# Shaping a nanobody against a phage prohead protease

The target is an HK97 family phage prohead protease from Macrococcus, possibly a single domain of it.

Target sequence: MSQEITGYAIRFNEWCKTDRYNKCMLIKEALSKEVLKDVRLLFNHDWNKVLARQGAGTLTLTIDDKGLRYTSSLTNTSYAKEVFNMIKSNNYNCCEIKVKYNEKYSKRSYNAKEQVYETIISKVDEIVEISILDEPDVNNNKVYAKDRENDLKRIKKLKEEIRRL

Starting nanobody: QVQLQESGGGLVQPGGSLRLSCAASGSTEDINSMGWYRQDPGKGRELVALIFSSGRIDYAGSVKGRFTISRDNAKNTVYLEMSSLKPEDTAVYYCNARLNWFMPSGNSFWGQGTQVTVSS

In silico complex, binder last:
Amino acid sequence: MSQEITGYAIRFNEWCKTDRYNKCMLIKEALSKEVLKDVRLLFNHDWNKVLARQGAGTLTLTIDDKGLRYTSSLTNTSYAKEVFNMIKSNNYNCCEIKVKYNEKYSKRSYNAKEQVYETIISKVDEIVEISILDEPDVNNNKVYAKDRENDLKRIKKLKEEIRRL
Amino acid sequence: QVQLQESGGGLVQPGGSLRLSCAASGSTEDINSMGWYRQDPGKGRELVALIFSSGRIDYAGSVKGRFTISRDNAKNTVYLEMSSLKPEDTAVYYCNARLNWFMPSGNSFWGQGTQVTVSS
Repeated sequence: MSQEITGYAIRFNEWCKTDRYNKCMLIKEALSKEVLKDVRLLFNHDWNKVLARQGAGTLTLTIDDKGLRYTSSLTNTSYAKEVFNMIKSNNYNCCEIKVKYNEKYSKRSYNAKEQVYETIISKVDEIVEISILDEPDVNNNKVYAKDRENDLKRIKKLKEEIRRL
Repeated sequence: QVQLQESGGGLVQPGGSLRLSCAASGSTEDINSMGWYRQDPGKGRELVALIFSSGRIDYAGSVKGRFTISRDNAKNTVYLEMSSLKPEDTAVYYCNARLNWFMPSGNSFWGQGTQVTVSS
């Protein structure tokens, strides 16, 4: 059985609330193809639980107008199978990115009315990793199992073939 | 990982002065900003002062002109010199450090807090 997942690791031009007192945004220009090299997909930021990797051909990253999209075939380890089943059952539904940036490629402003720092990042130096989380989606970056999409496409193709008879 | 240790809180009379210290340890090279928030019981934490790695300093309007934040880079320590203290400055003061990486679930660390009480 294929253990394929997809989603966005981050959306551009959308506020992410990093804690009670801070929110951040990446503009589209903040990510370039130069930082998309050998990124790993982890479970819960745990480097002992690698789910996929660009260098192994099990993770594909694409920059589009909406954000950084990933498609992945998860490894066949016992923990990766458990994570996939939790995604399929919608008990895990969140993905997030970890990046490094230099302060000079950001603008930070304090919003005194809302009591929150607003940070806009215009250049990312490195994608440290992307992760599937065991916590609720705080910033609405959802993850989906791809086998349901494939099943619906297969059913549609079969209906078309039946119609020709 | 960054750990923060505050010190210097206490009881003072109105018009008095205090100096708070916050020492950072661990992965301190990742720190983008350090500073102070304060909290009244039952309320959220409000900004007091923040110093950035660039040297930029932000103050809350209510403390500007009375409080001074500074940093000793060699010791990874920030200081808050508080003068002309008012009863309204009574709060728990928390040190905050924010890192140079971004992750939607969080990129900052907090100290345990130090009590400042201004009363006669």

Numbering runs sequentially along each chain, without an antibody scheme. All structures and outcomes here come from computation, and none from laboratory measurement.

The starting binder lays its CDR3 loop along the target's strands. Its Phe102 sits among target residues including Ile10, Leu26, Val99 and Ile121, while its Trp101 rests on target Lys98 and Lys100. CDR1 and CDR2 meet target Glu103 and Arg108, and the framework touches target Tyr21, Tyr110 and Tyr117. Each design swaps binder residues in the running best, initially this nanobody, and is compared with it.

## Aspartate in place of Ser53, phenylalanine in place of Leu99, arginine in place of Phe102

Ser53 in CDR2 hydrogen-bonds to target Glu103. In CDR3, Leu99 grazes target Tyr101 and Phe102 fills a largely hydrophobic pocket. The design is predicted to impair binding severely and is dropped. No reliable pose emerges. Burying arginine's charge and setting aspartate beside glutamate are both plausible costs.

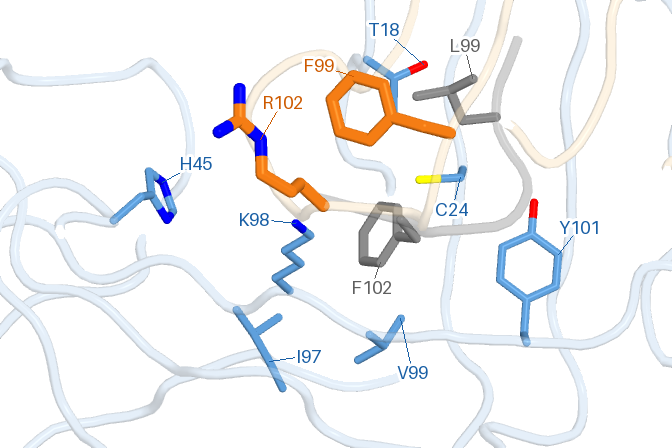
Arginine at 102 and phenylalanine at 99 near target Cys24, Val99 and Tyr101, with old side chains gray, new ones orange and target residues blue. The close-ups each come from a single predicted structure, whose polar contacts are dashed; only those that persist from model to model count as bonds in the text.

## Lysine in place of Asn32, tyrosine in place of Asn107

Asn32 in CDR1 lies against target Glu103, and Asn107 in CDR3 brushes target Thr18. Predicted affinity is essentially unchanged, so the running best stays. Lysine adds a hydrogen bond to target Tyr101 and tyrosine rests on Thr18, but losses elsewhere may offset these gains.

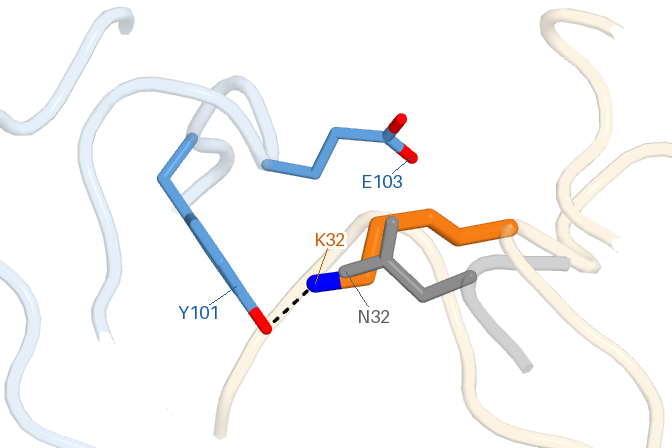
Lysine at 32 with target Tyr101 and Glu103.

## Glutamine in place of Asn100, histidine in place of Phe102, leucine in place of Ser105

Within CDR3, Asn100 pairs its backbone with target Tyr101, Phe102 occupies the pocket, and Ser105 hydrogen-bonds to target Glu96. Predicted affinity decreases sharply, and the swaps are discarded. The binder cannot be placed with confidence. Histidine may be too polar for the pocket, and leucine lacks serine's hydroxyl.

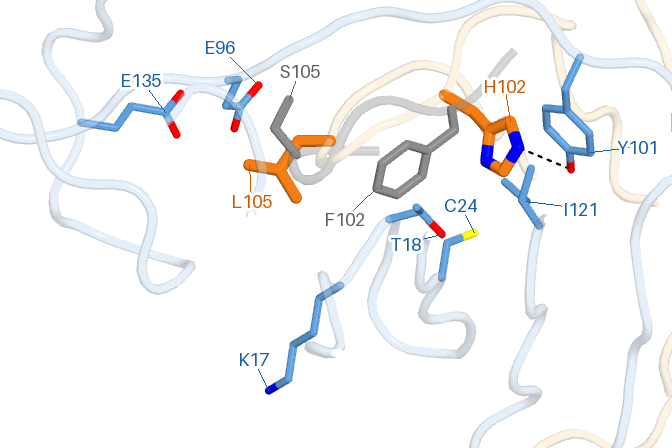
Histidine at 102 and leucine at 105 near target Thr18, Cys24 and Glu96.

## Serine in place of Pro104

This CDR3 proline touches target Cys16, Glu96, Ile97 and Asn139. The swap is predicted to improve binding and joins the running best. Serine hydrogen-bonds to Glu96, which suggests that a donor beside this carboxylate is worth more than proline's wider packing.

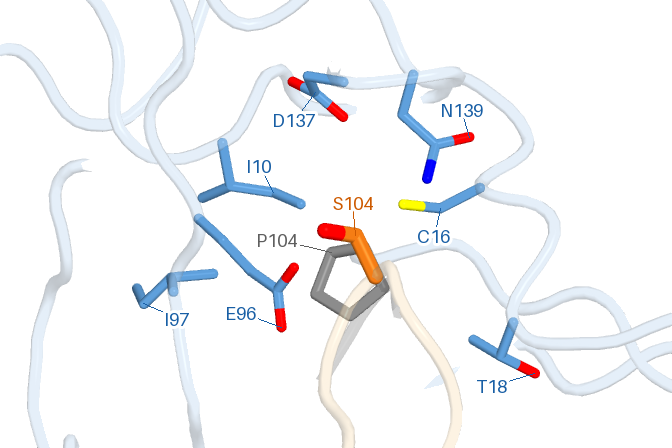
Serine at 104 with target Glu96, Ile97 and Asn139.

## Tyrosine in place of Asp58, glutamine in place of Trp101

Asp58 in CDR2 hydrogen-bonds to target Tyr117, and Trp101 covers target Lys98 and Lys100. The pair is predicted to be harmful and is not kept. The new tyrosine finds no lasting partner, while glutamine reaches only Lys100. Either loss could be responsible.

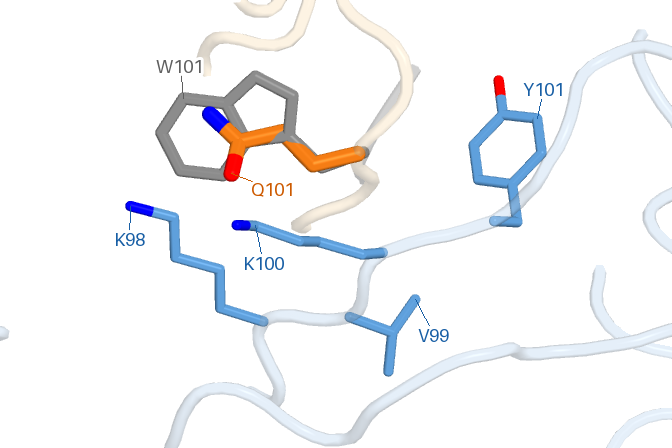
Glutamine at 101 with target Lys98 and Lys100.

## Alanine in place of Ser33

Ser33 in CDR1 hydrogen-bonds to target Arg108. Predicted affinity decreases, so serine stays. Alanine makes no stable contact. The missing hydroxyl is the simplest explanation, although CDR3 contacts also shift.

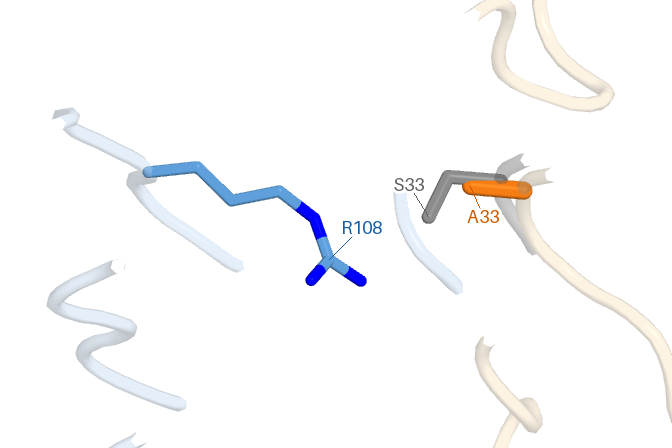
Alanine at 33 with target Arg108.

## Proline in place of Asn100, tyrosine in place of Trp101

Asn100 makes its backbone bond to target Tyr101, and Trp101 lies over the two target lysines. Together the swaps are predicted to be helpful, and both enter the running best. Proline keeps the backbone bond and adds packing on target Lys100, perhaps also stiffening the loop. Tyrosine covers both lysines and reaches target Val128. The gain comes even though Ser33 and Ser53 lose their hydrogen bonds.

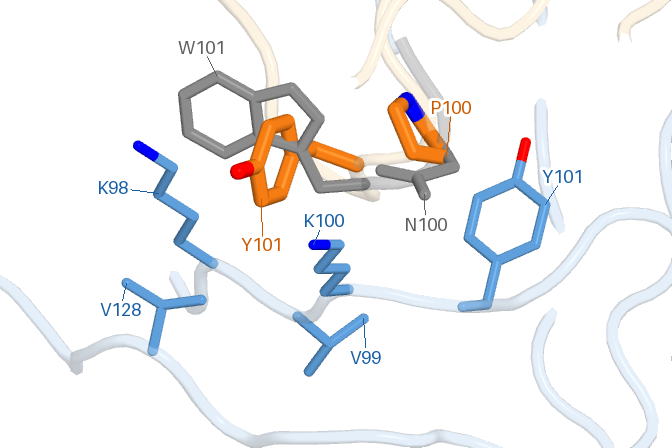
Proline at 100 and tyrosine at 101 with target Lys98, Lys100 and Val128.

## Tyrosine in place of Phe52, arginine in place of Met103

Phe52 in CDR2 touches target Glu103, Arg108 and Tyr117, while Met103 in CDR3 touches target His45 and Lys98. The design is predicted to impair binding greatly and is set aside. Arginine gains a salt bridge with target Glu96 and a hydrogen bond to His45, but sits near the positive Lys98. Tyrosine retains only Glu103. Repulsion and lost packing may outweigh the new bonds.

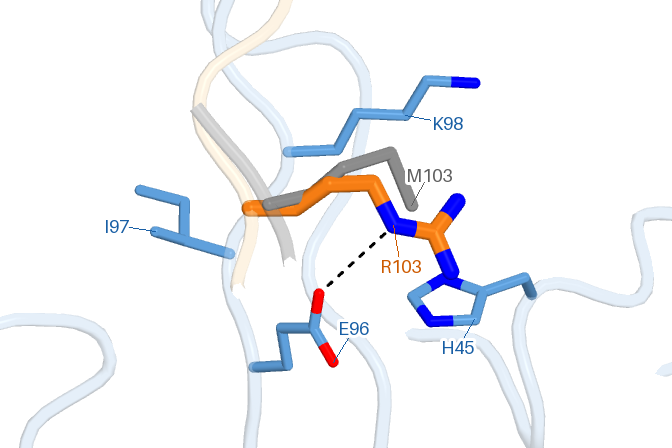
Arginine at 103 with target His45, Glu96 and Lys98.

## Serine in place of Pro100, histidine in place of Tyr101

Pro100 rests on target Lys100 and bonds to the backbone beside it. The binder's Tyr101 spans target Lys98, Lys100 and Val128. Predicted affinity falls, leaving the running best unchanged. Serine has no persistent contact, and histidine bonds to the target backbone but packs only on Lys100. The loop appears to settle less snugly.

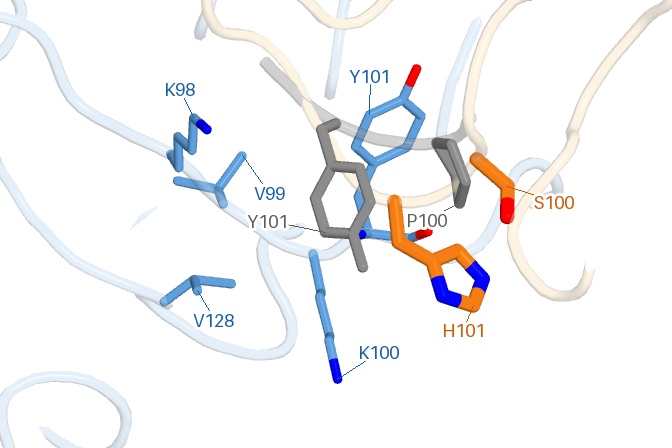
Serine at 100 and histidine at 101 near target Lys98, Lys100 and Val128.

## Threonine in place of Ile57, tyrosine in place of Arg98, glycine in place of Leu99

Ile57 in CDR2 and Leu99 have no regular target contacts. Arg98 in CDR3 engages target Thr18 and Asn22 and forms a salt bridge with target Asp19, but lies near target Arg108. The trio is predicted to improve binding and becomes the running best. Tyrosine packs on Asn22 and Arg108, glycine skims target Tyr101, and threonine stays clear. Ser33 and Ser53 regain their bonds. Relief of charge repulsion is a likely contributor, though no swap is tested alone.

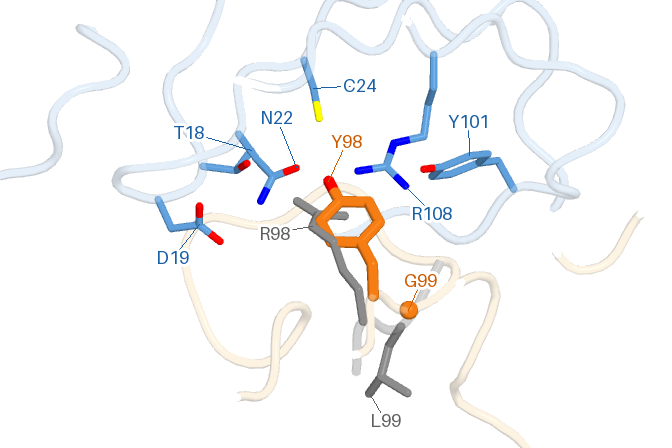
Tyrosine at 98 and glycine at 99 near target Asn22, Tyr101 and Arg108.

## Asparagine in place of Ser53, glutamine in place of Tyr98, aspartate in place of Tyr101

Ser53 bonds to target Glu103, Tyr98 lies on target Asn22 and Arg108, and the binder's Tyr101 covers the target lysines. These swaps are predicted to be very harmful, and none is retained. There is no dependable pose to inspect. Removing two rings may cost more than aspartate could recover by attracting lysine.

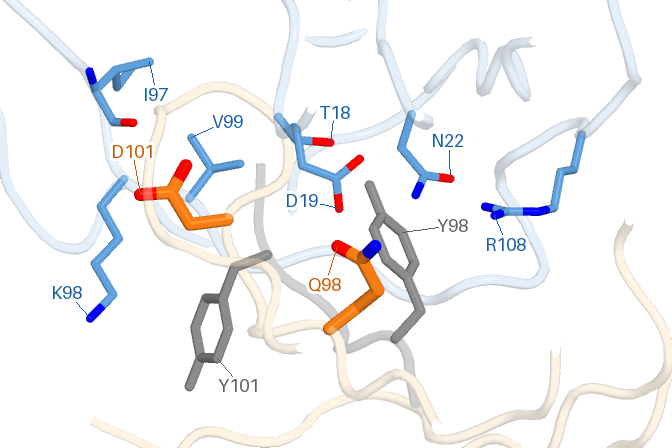
Glutamine at 98 and aspartate at 101 near target Asn22, Lys98 and Arg108.

## Tyrosine in place of Phe52, arginine in place of Ser53, tyrosine in place of Phe102

Phe52 rests on target Glu103 and Arg108, Ser53 bonds to that glutamate, and Phe102 fills the pocket. Predicted affinity decreases steeply, so the design is abandoned. Tyr52 keeps both contacts, but arginine scarcely reaches Glu103. Tyr102 moves out onto target Lys98, Lys100 and Val128, while Met103 shifts toward the pocket. The pocket may not accept even an added hydroxyl.

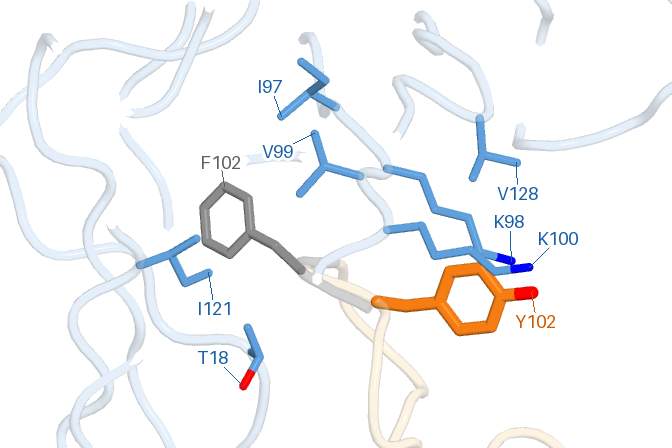
Tyrosine at 102 with target Lys98, Lys100 and Val128.

## Phenylalanine in place of Leu50, phenylalanine in place of Tyr101

Leu50 in CDR2 touches target Tyr117, and the binder's Tyr101 lies on target Lys98, Lys100 and Val128. The pair is predicted to be harmless but no advance, and the running best stands. Both phenylalanines preserve these contacts, suggesting that the ring at 101 matters more than its hydroxyl.

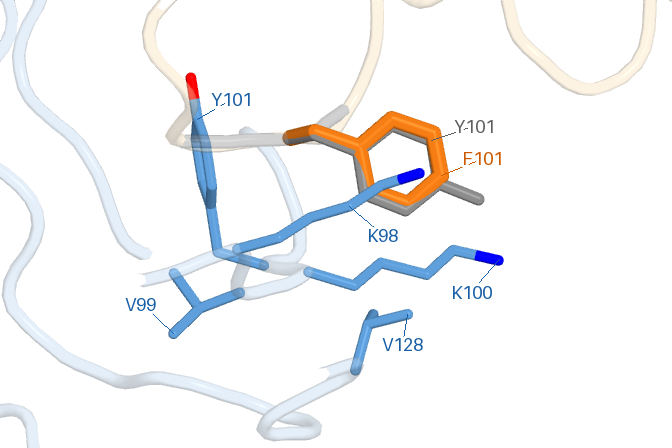
Phenylalanine at 101 with target Lys98, Lys100 and Val128.

## Phenylalanine in place of Tyr98, tryptophan in place of Tyr101

Tyr98 meets target Asn22 and Arg108, and the binder's Tyr101 meets the target's lysine pair and Val128. The swaps are predicted to impair binding, so both tyrosines remain. The new rings touch the same residues, and the contacts leave the decline unexplained.

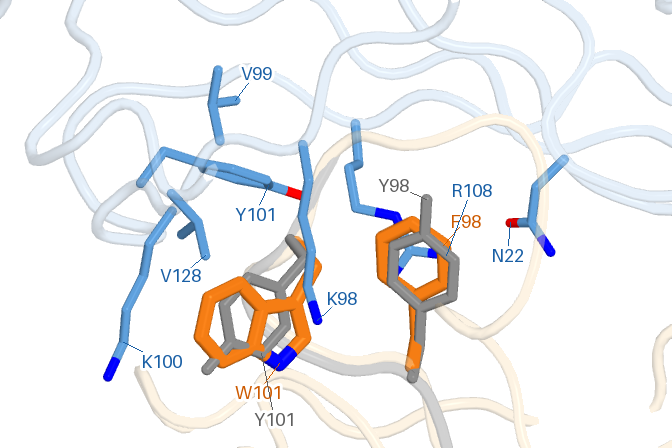
Phenylalanine at 98 and tryptophan at 101 near target Asn22, Arg108, Lys98 and Lys100.

## Methionine in place of Gly99, glutamine in place of Phe102

Gly99 lightly touches target Tyr101, while Phe102 sits in the pocket and pairs its backbone with target Val99. A large decrease in predicted affinity rules this design out. Methionine finds no partner, and glutamine touches only target Lys98. A polar amide is probably a poor substitute for the buried ring.

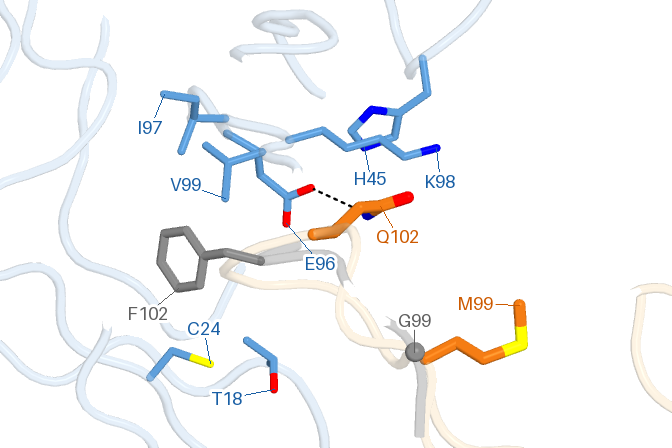
Methionine at 99 and glutamine at 102 near target Ile97, Lys98 and Val99.

## Asparagine in place of Pro100, proline in place of Ser104

Pro100 packs on target Lys100, and Ser104 hydrogen-bonds to target Glu96. Restoring the starting residues is predicted to be harmful, and the running best holds. Asparagine keeps the backbone bond to target Tyr101 but loses the packing. Proline cannot donate a hydrogen bond to Glu96, consistent with the earlier single swap at 104.

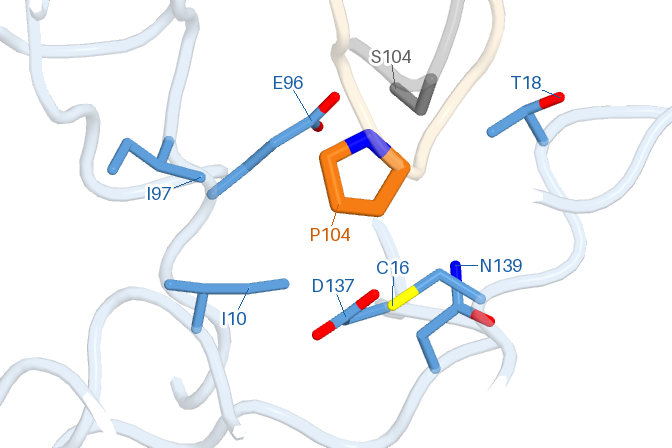
Proline at 104 with target Glu96, Ile97 and Asn139.

## The resulting nanobody

The best design overall carries Thr57, Tyr98, Gly99, Pro100, Tyr101 and Ser104. Its interface is modelled with confidence, and it is predicted to bind far better than the start.

Final sequence: QVQLQESGGGLVQPGGSLRLSCAASGSTEDINSMGWYRQDPGKGRELVALIFSSGRTDYAGSVKGRFTISRDNAKNTVYLEMSSLKPEDTAVYYCNAYGPYFMSSGNSFWGQGTQVTVSS

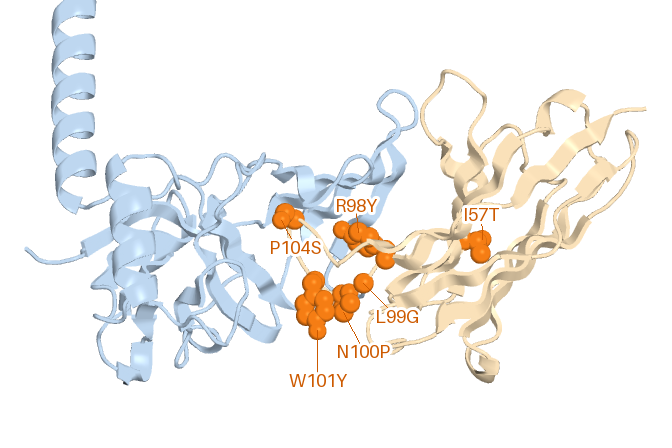
The final complex, with the target pale blue, the binder pale orange and side chains that differ from the start as orange spheres.

## What this target wants

The predictions favor phenylalanine at binder position 102, in the pocket lined by target Ile10, Leu26, Val99 and Ile121. Every design with a more polar residue there fares far worse, though each carries other swaps too.

Nearby, they favor proline at 100 and tyrosine or phenylalanine at 101 against the target's lysines, tyrosine at 98 against target Arg108, and serine at 104 as a donor to target Glu96. Outside CDR3, they support keeping Ser33, Phe52, Ser53 and Asp58, although only Ser33 is tested alone.

The features to avoid appear to be polar groups in the pocket, small polar side chains at 101, and positive charges beside target Lys98 or Arg108, even where a salt bridge is on offer.